# Fitting a nanobody to a hydrophobic patch bordered by arginines

This site on a rhodanese-like domain-containing protein from Saprospirales posed a mixed chemical problem. Its helices and an adjoining loop presented aromatic and aliphatic side chains next to two arginines, so a binder had to cover a greasy surface while accommodating charges that are costly to take out of water. Nothing here was measured in an experiment: both the structures and the effects on binding were computed predictions.

Target sequence: MERGKNKPPQSCAPRRWDMLKQQLNNLSPEAFREKLQGGGLLLDVRRPEEFAQGHLPGAINIDYLSFDLWEQLRALPRDKPILVYCQTERRALRVCMLLQNGGFPEVHNLDLGLNAWLKTFGRLAGS

Starting nanobody (VHH): QVQLVESGGGLVQPGRSLRLSCAASGYNIEYGIVAWYRQAPGKQRELVASILGDGTANYADSVKGRFTISRDNGKNTVYLQMNSLKPEDTAVYYCNVLPQDYWGQGTQVTVSS

Co-folded model of the target and the binder:
């Protein structure tokens, strides 16, 4: 799969990412913020360097590229929602699928990632 | 139910190649992590290579440059191409899928003169 995409073609047919998204709970930035305010665990799946440059307040970082990715994910609490984001969407969609298939009962994806959050709210939320 | 069928093992001489296959059913290889492990007699099972749903691959240091993990999504099958085989590569090779944590029965690879 080509990274850095694409210019989104025209697509009359669903892309692989659209098919993945149909199986997941994708939230707009507004809905994601509401869900976070209700006490979920906030998971940033970007690289540590990206995380250090700025992240949503309260997020923990688990790098999608980690050799031990599933070992880190499986250790997360199962009694609260897991709210997942990356910069755009691709890494987060994969992590959400792993968590959902791994028996986590409530997993939410930030649709279109931190970029969409910033477009909507203009900031990483001041604290 | 997840089923994993490994194939492609055998007896080969040092320096030769083998290609292992792991055909999955009841599991979509695009949505998880598929890995090859190996276990030599008297040793602990060790991770050899893994591939994420987006094609990202990881390798143990002992096999980097010699082994390649790949996949065919249409056949729902993951491969391990093993080049420049050494006697130290002798082991039973197992396919594993995560997060469901299912294992195949294993396929024997023996590298001997």
């Amino acid at each position: 799969m080509e990274r850095g995409k694409n210019k989104p073609p025209q697509s009359c047919a669903p892309r692989r990412w659209d098919m993945l998204k149909q199986q997941l709970n994708n939230l707009s930035p507004e809905a994601f913020r509401e869900k976070l305010q209700g006490g979920g665990l906030l998971l940033d799946v970007r690289r540590p360097e990206e995380f250090a440059q700025g992240h949503l307040p309260g997020a923990i970082n688990i790098d999608y590229l980690s050799f031990d990715l599933w070992e880190q994910l499986r250790a997360l609490p199962r009694d609260k929602p897991i709210l997942v984001y990356c910069q755009t969407e691709r890494r987060a969609l994969r992590v959400c699928m792993l968590l959902q298939n791994g028996g986590f009962p409530e997993v939410h994806n930030l649709d279109l990632g931190l970029n969409a959050w910033l477009k909507t709210f203009g900031r990483l939320a001041g604290s | 139910q997840v089923q994993l069928v490994e194939s492609g093992g055998g007896l080969v001489q040092p320096g030769r190649s083998l290609r292992l296959s792991c055909a999955a059913s009841g599991y979509n290889i695009e949505y998880g992590i598929v890995a090859w492990y190996r276990q030599a007699p008297g040793k602990q099972r060790e991770l050899v290579a893994s591939i994420l749903g987006d094609g990202t691959a990881n390798y143990a240091d002992s096999v980097k440059g010699r082994f390649t993990i790949s996949r065919d999504n249409g056949k729902n099958t993951v491969y391990l191409q093993m080049n420049s085989l050494k006697p130290e590569d002798t082991a039973v090779y197992y396919c594993n899928v995560l997060p469901q944590d299912y294992w195949g029965q294993g396929t024997q690879v023996t590298v001997s003169s």

Numbering runs sequentially along each chain and follows no antibody scheme. Each variant carried one replacement and was compared with the parent sequence, meaning the best design up to that point.

## CDR1 and CDR2 beside the arginines

Glu30→Asp shortened a CDR1 side chain that lay against target Arg16 and formed a salt bridge with it, while a backbone hydrogen bond linked the position to target Arg94. The replacement was predicted to make the nanobody bind better, and it was carried forward. Asp30 gave up the packing but kept the hydrogen bond and formed salt bridges with both arginines. The shorter side chain probably held its carboxylate where the two could share it.

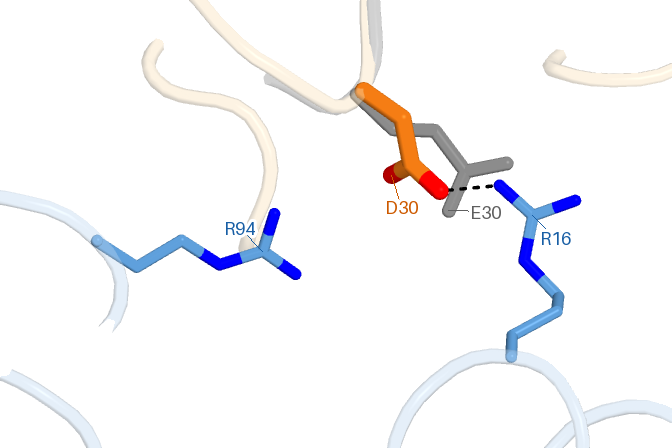
Glu30→Asp, with the old side chain in gray, the new one in orange, and target Arg16 and Arg94 in blue. Only one of the repeated predictions is pictured each time, with dashes for its possible hydrogen bonds; the description keeps to bonds found in a majority of the models.

Gly53→Phe added a ring at a CDR2 position that had only grazed target Arg94. Introducing it sharply lowered the predicted affinity. Phe53 rested against target Arg94 and Leu98, but binder Leu52 and Asp54 both lost their packing on target Tyr64. The ring seemed to gain its contacts by displacing more useful ones.

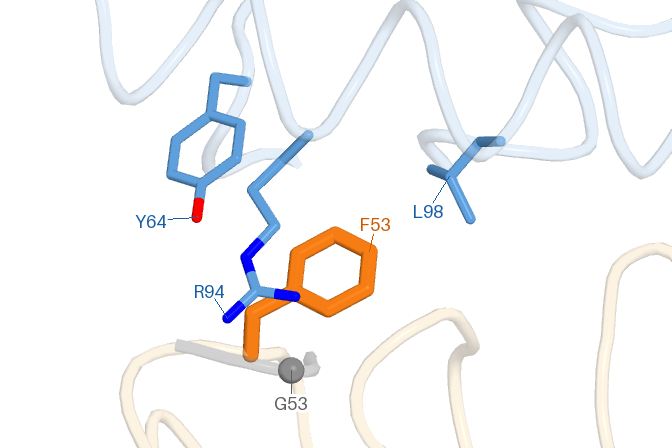
Gly53→Phe with target Tyr64, Arg94 and Leu98.

Asp54→Gly removed a CDR2 side chain that lay against target Tyr64 and hydrogen-bonded to it. With glycine in place, modelled binding fell steeply. Gly54 merely brushed target Arg94, and binder Tyr31 no longer packed against target Gln23. Losing the hold on Tyr64 was the likely cost, perhaps compounded by a more flexible loop.

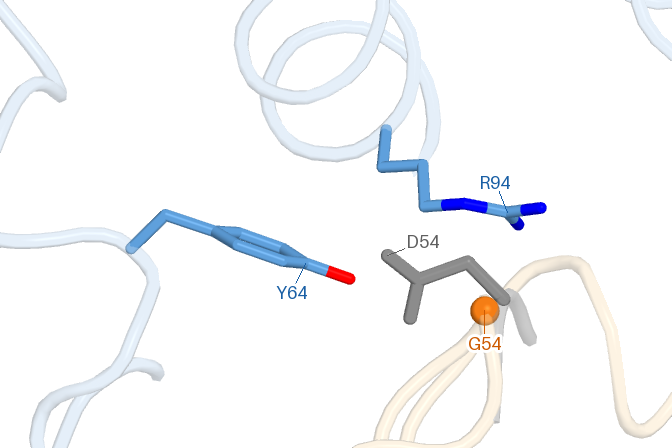
Asp54→Gly with target Tyr64 and Arg94.

## The helical face

Tyr31→Phe took the hydroxyl off a CDR1 ring that touched target Leu20, Gln23 and Met97 and hydrogen-bonded to Gln23. The computed effect on binding was unfavorable. Of those partners, Phe31 kept only Leu20. This suggested that the hydroxyl both supplied a hydrogen bond and positioned the ring for wider packing.

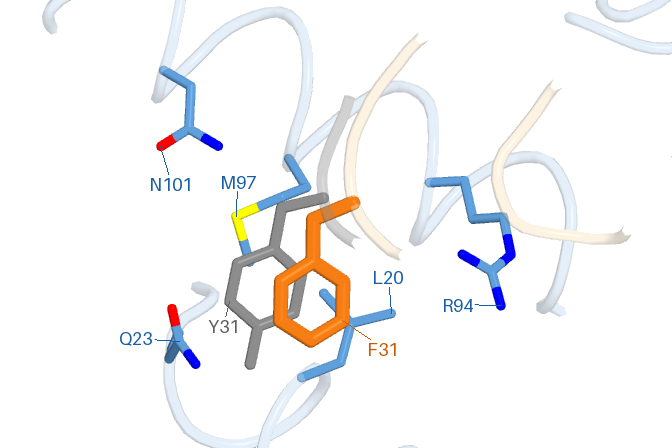
Tyr31→Phe with target Leu20, Gln23, Arg94, Met97 and Asn101.

Pro99→His changed the CDR3 residue nestled among target Trp70, Leu98, Asn101 and Gly102. This was predicted to make the nanobody bind far worse. No reliable arrangement of the complex emerged, so the histidine's contacts could not be read. Proline is compact and restricts its own backbone, and a larger polar ring plausibly disturbed both the fit and the loop shape.

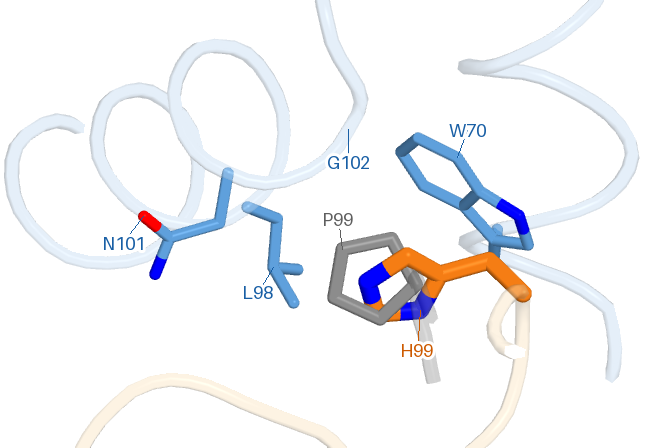
Pro99→His laid onto the parent's pose, with target Trp70, Leu98, Asn101 and Gly102.

Tyr31→His put a smaller, more polar ring where the binder's tyrosine met target Leu20, Gln23 and Met97. Introducing it greatly reduced the expected affinity, and the nanobody could not be placed with confidence. Histidine can form hydrogen bonds, but it may have lacked both the reach to Gln23 and the nonpolar surface for the other two.

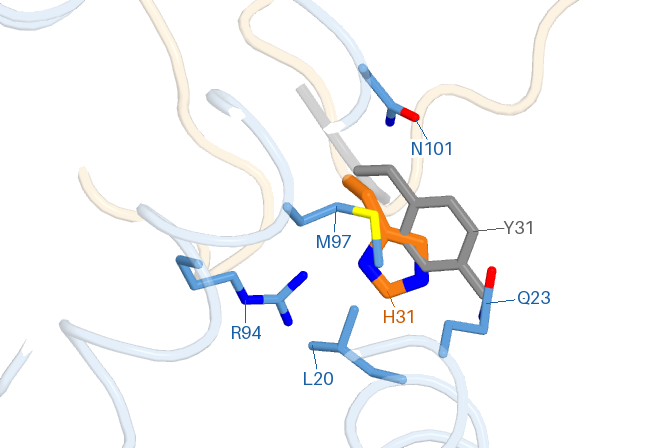
Tyr31→His laid onto the parent's pose, with target Leu20, Gln23, Arg94, Met97 and Asn101.

Asp30→Ala deleted the binder carboxylate that bridged target Arg16 and Arg94. With alanine there, predicted binding dropped a long way. The binding geometry became uncertain, so any explanation had to rest on the parent structure: a methyl group presumably left two neighboring positive charges without their shared partner.

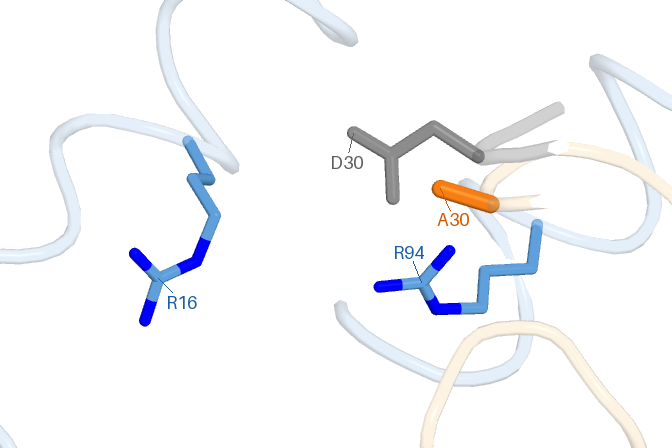
Asp30→Ala with target Arg16 and Arg94.

Leu98→Lys changed the binder's own Leu98, a CDR3 residue leaning on target Trp70. The predicted effect was favorable, and Lys98 joined Asp30 in the parent sequence. Lysine still lay against Trp70, as its methylene chain allows. Its amine may have suited the solvent or nearby target Glu71, but no salt bridge appeared, and the contacts alone did not explain the gain.

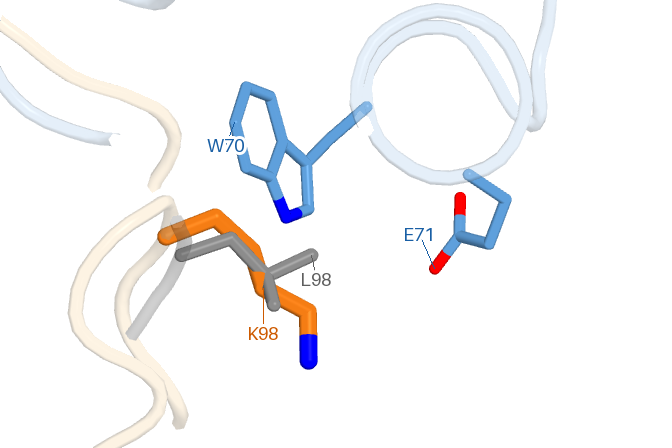
Binder Leu98→Lys with target Trp70 and Glu71.

Asp30→Glu restored the longer acid, now alongside Lys98, at the binder position that paired with target Arg16 and Arg94. It made the nanobody bind worse in the prediction. Glu30 again packed and paired with Arg16 and kept the backbone hydrogen bond, but the Arg94 salt bridge disappeared, as did the hydrogen bond from binder Tyr31 to target Gln23. Binder Arg71 was no longer close to the like-charged Arg16, which was apparently too little compensation. In both backgrounds, the length of the acid seemed to matter.

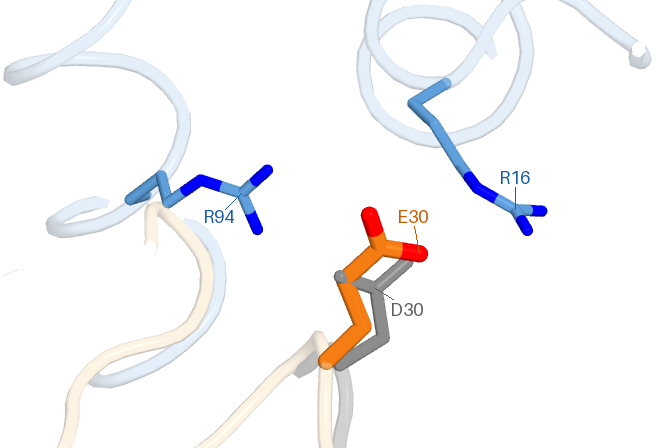
Asp30→Glu with target Arg16 and Arg94.

## The aromatic stretch from target Tyr64 to Trp70

Asn58→Tyr enlarged a CDR2 residue that sat against target Phe67. Introducing tyrosine lowered the computed affinity substantially. Tyr58 still touched Phe67 and gained no new partner, while binder Arg71 moved out of range of target Arg16. Those changes did not account for the loss, although the ring may have been too bulky to let the nanobody sit as before.

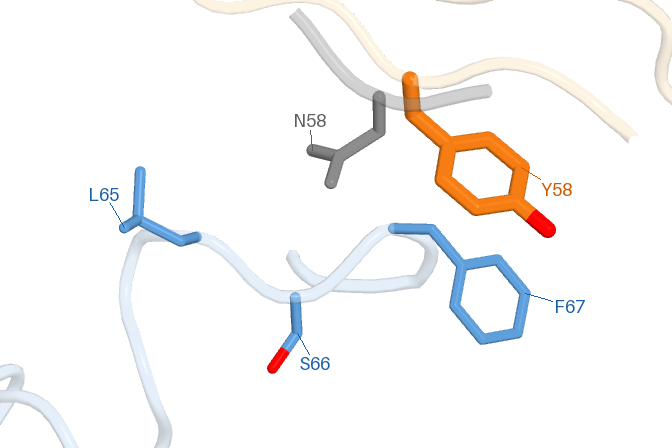
Asn58→Tyr with target Leu65, Ser66 and Phe67.

Pro99→Tyr placed a large aromatic side chain where the binder's proline met target Trp70, Leu98, Asn101 and Gly102. With it in place, modelled binding fell sharply, and no dependable pose was found. As with histidine, excess size and the loss of proline's backbone constraint were both plausible causes.

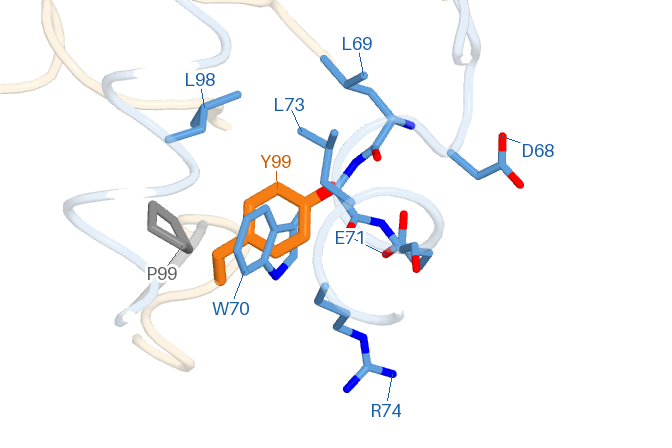
Pro99→Tyr laid onto the parent's pose, with target residues including Leu69, Trp70, Glu71 and Leu98.

Leu52→Gly stripped away a CDR2 side chain that rested on target Tyr64. Its predicted effect on binding was strongly unfavorable. Gly52 made no lasting contact, and binder Asp54 stopped packing against Tyr64. In CDR1, Asp30 lost its salt bridge to target Arg94 and Tyr31 its hydrogen bond to target Gln23. The leucine therefore appeared to help seat both loops.

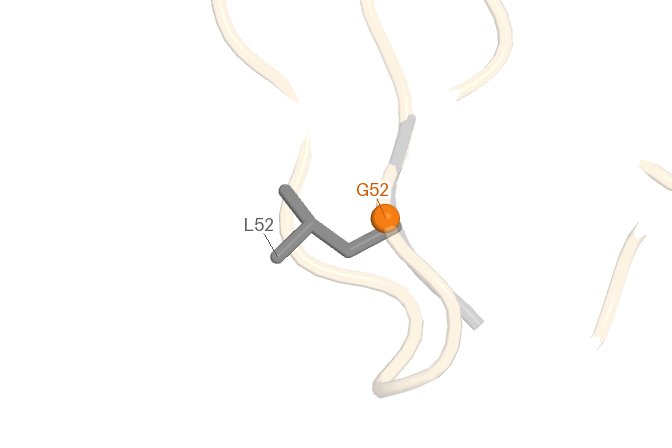
Leu52→Gly, with the parent binder laid onto the variant's pose.

Leu52→Ile kept the size and nonpolar character of that same contact with target Tyr64 but moved the branch point. This was predicted to make the nanobody bind worse, though less severely than glycine had. Ile52 still touched Tyr64, so the contacts offered no clear explanation. Branching next to the backbone may have given a poorer fit against the ring.

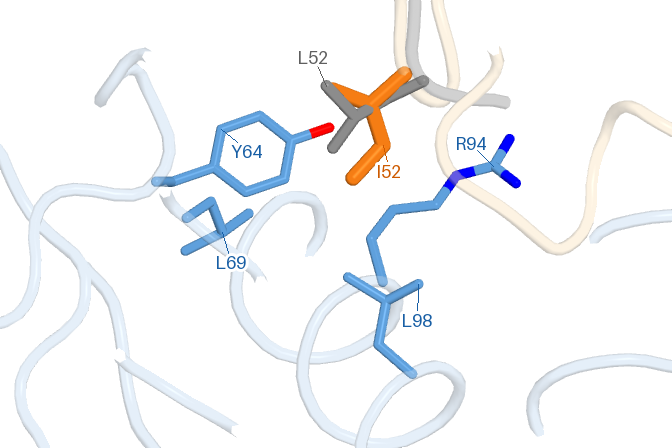
Leu52→Ile with target Tyr64, Leu69, Arg94 and Leu98.

Asp54→Lys reversed the charge of a binder residue that, in this parent, hydrogen-bonded to target Tyr64 and lay against both Tyr64 and Arg94. Introducing lysine cut the predicted affinity heavily. Lys54 found no stable partner, and binder Tyr31 lost target Met97, although binder Ile33 picked up target Leu69. Since glycine had also been costly, the missing aspartate interactions were the likeliest common cause, with repulsion from Arg94 a possible extra penalty.

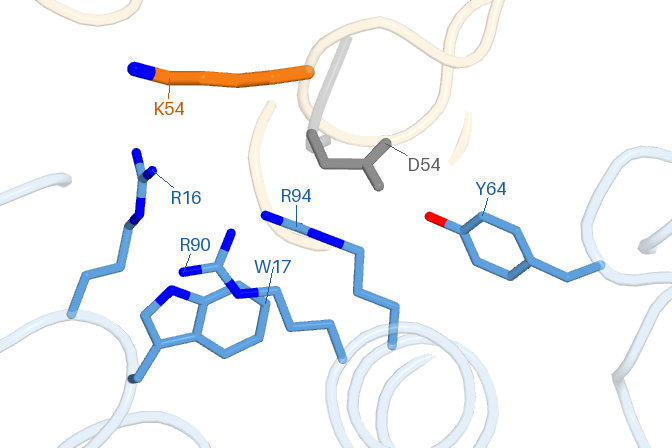
Asp54→Lys with target Arg16, Trp17, Tyr64, Arg90 and Arg94.

Pro99→Val put a nonpolar side chain of similar size at the binder position touching target Trp70, Leu98, Asn101 and Gly102. With valine in place, expected binding fell steeply, and the complex again had no trustworthy geometry. Bulk alone could hardly explain this result. Across histidine, tyrosine and valine, the more consistent inference was that proline's ring shape or backbone constraint was needed.

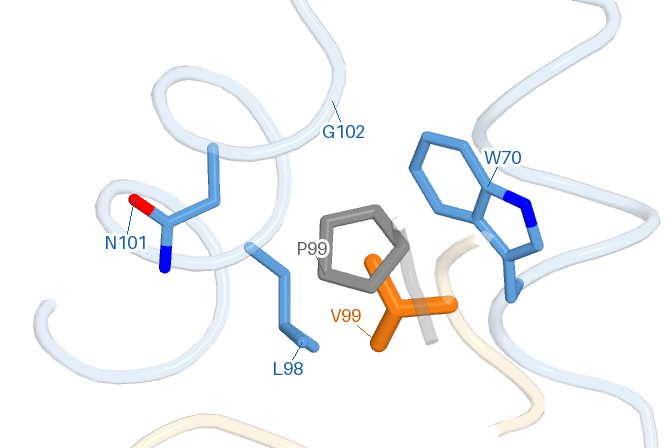
Pro99→Val with target Trp70, Leu98, Asn101 and Gly102.

## The CDR2 rim

Tyr59→Thr trimmed a binder residue that had no persistent contact with the target. The computed effect on binding was essentially null, and the parent sequence kept its tyrosine. Thr59 only skimmed target Phe67, consistent with a position that contributed little to the interface.

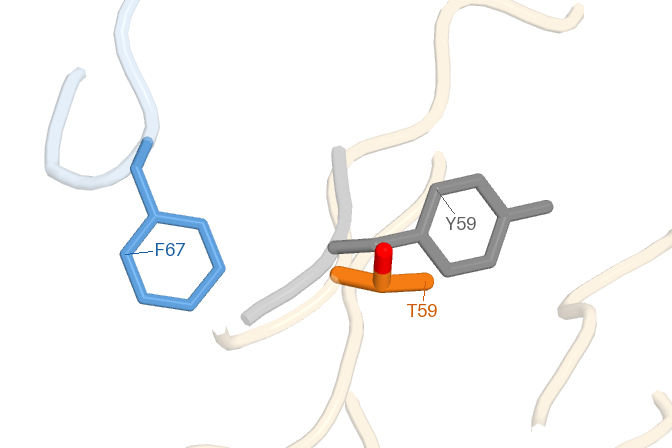
Tyr59→Thr with target Phe67.

Gly55→Asp added a carboxylate at another binder position with no regular target partner. It was predicted to make the nanobody bind better and was kept. Asp55 also made no sustained contact, so no direct interaction explained the gain. Extra negative charge may have complemented the target's arginines from a distance, or the replacement may have favored a useful loop conformation.

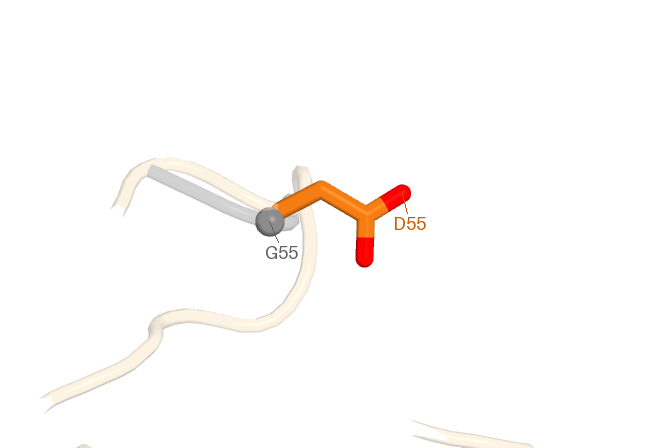
Close-up of Gly55→Asp in the binder.

## The interface as a whole

The best design combined Glu30→Asp, Leu98→Lys and Gly55→Asp, and it was predicted to bind far better than the starting nanobody.

Final sequence: QVQLVESGGGLVQPGRSLRLSCAASGYNIDYGIVAWYRQAPGKQRELVASILGDDTANYADSVKGRFTISRDNGKNTVYLQMNSLKPEDTAVYYCNVKPQDYWGQGTQVTVSS

Its interface was modelled with confidence. Alongside the contacts of binder Asp30, Tyr31 and Pro99, binder Leu52, Asp54 and Thr56 gathered around target Tyr64, and binder Gly53 made a backbone hydrogen bond with target Arg16. Binder Leu47 and Asn58 lay against target Phe67, with Asn58 also hydrogen-bonding to the backbone of target Leu65. Binder Ile33 touched target Trp70 and Leu98. Binder Arg71 remained near target Arg16, a possible repulsion that no replacement tested directly.

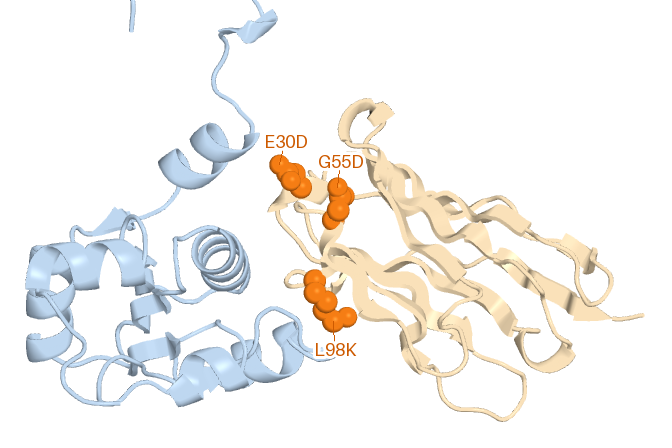
The final complex, with the target in pale blue, the binder in pale orange, and side chains that differ from the start as orange spheres.

## What this target wants from a binder

In CDR1, the predictions favored a short acid at position 30, able to pair with both target Arg16 and Arg94, and tyrosine at 31, covering target Leu20 and Met97 while hydrogen-bonding to Gln23. In CDR2, they favored leucine at 52 and aspartate at 54 against target Tyr64, with glycine at 53 and asparagine at 58. In CDR3, they favored proline at 99 and lysine over leucine at 98, both against target Trp70. At the rim, aspartate at binder position 55 was preferred without a direct contact, and position 59 tolerated threonine.

The predictions argued against bulky aromatics at binder positions 53 and 58, removing the acids at 30 and 54, and replacing Pro99. Even the conservative Asp30→Glu, Tyr31→Phe and Leu52→Ile lowered predicted affinity, so at these central positions the target appeared to need a particular length and shape as well as the matching chemical class.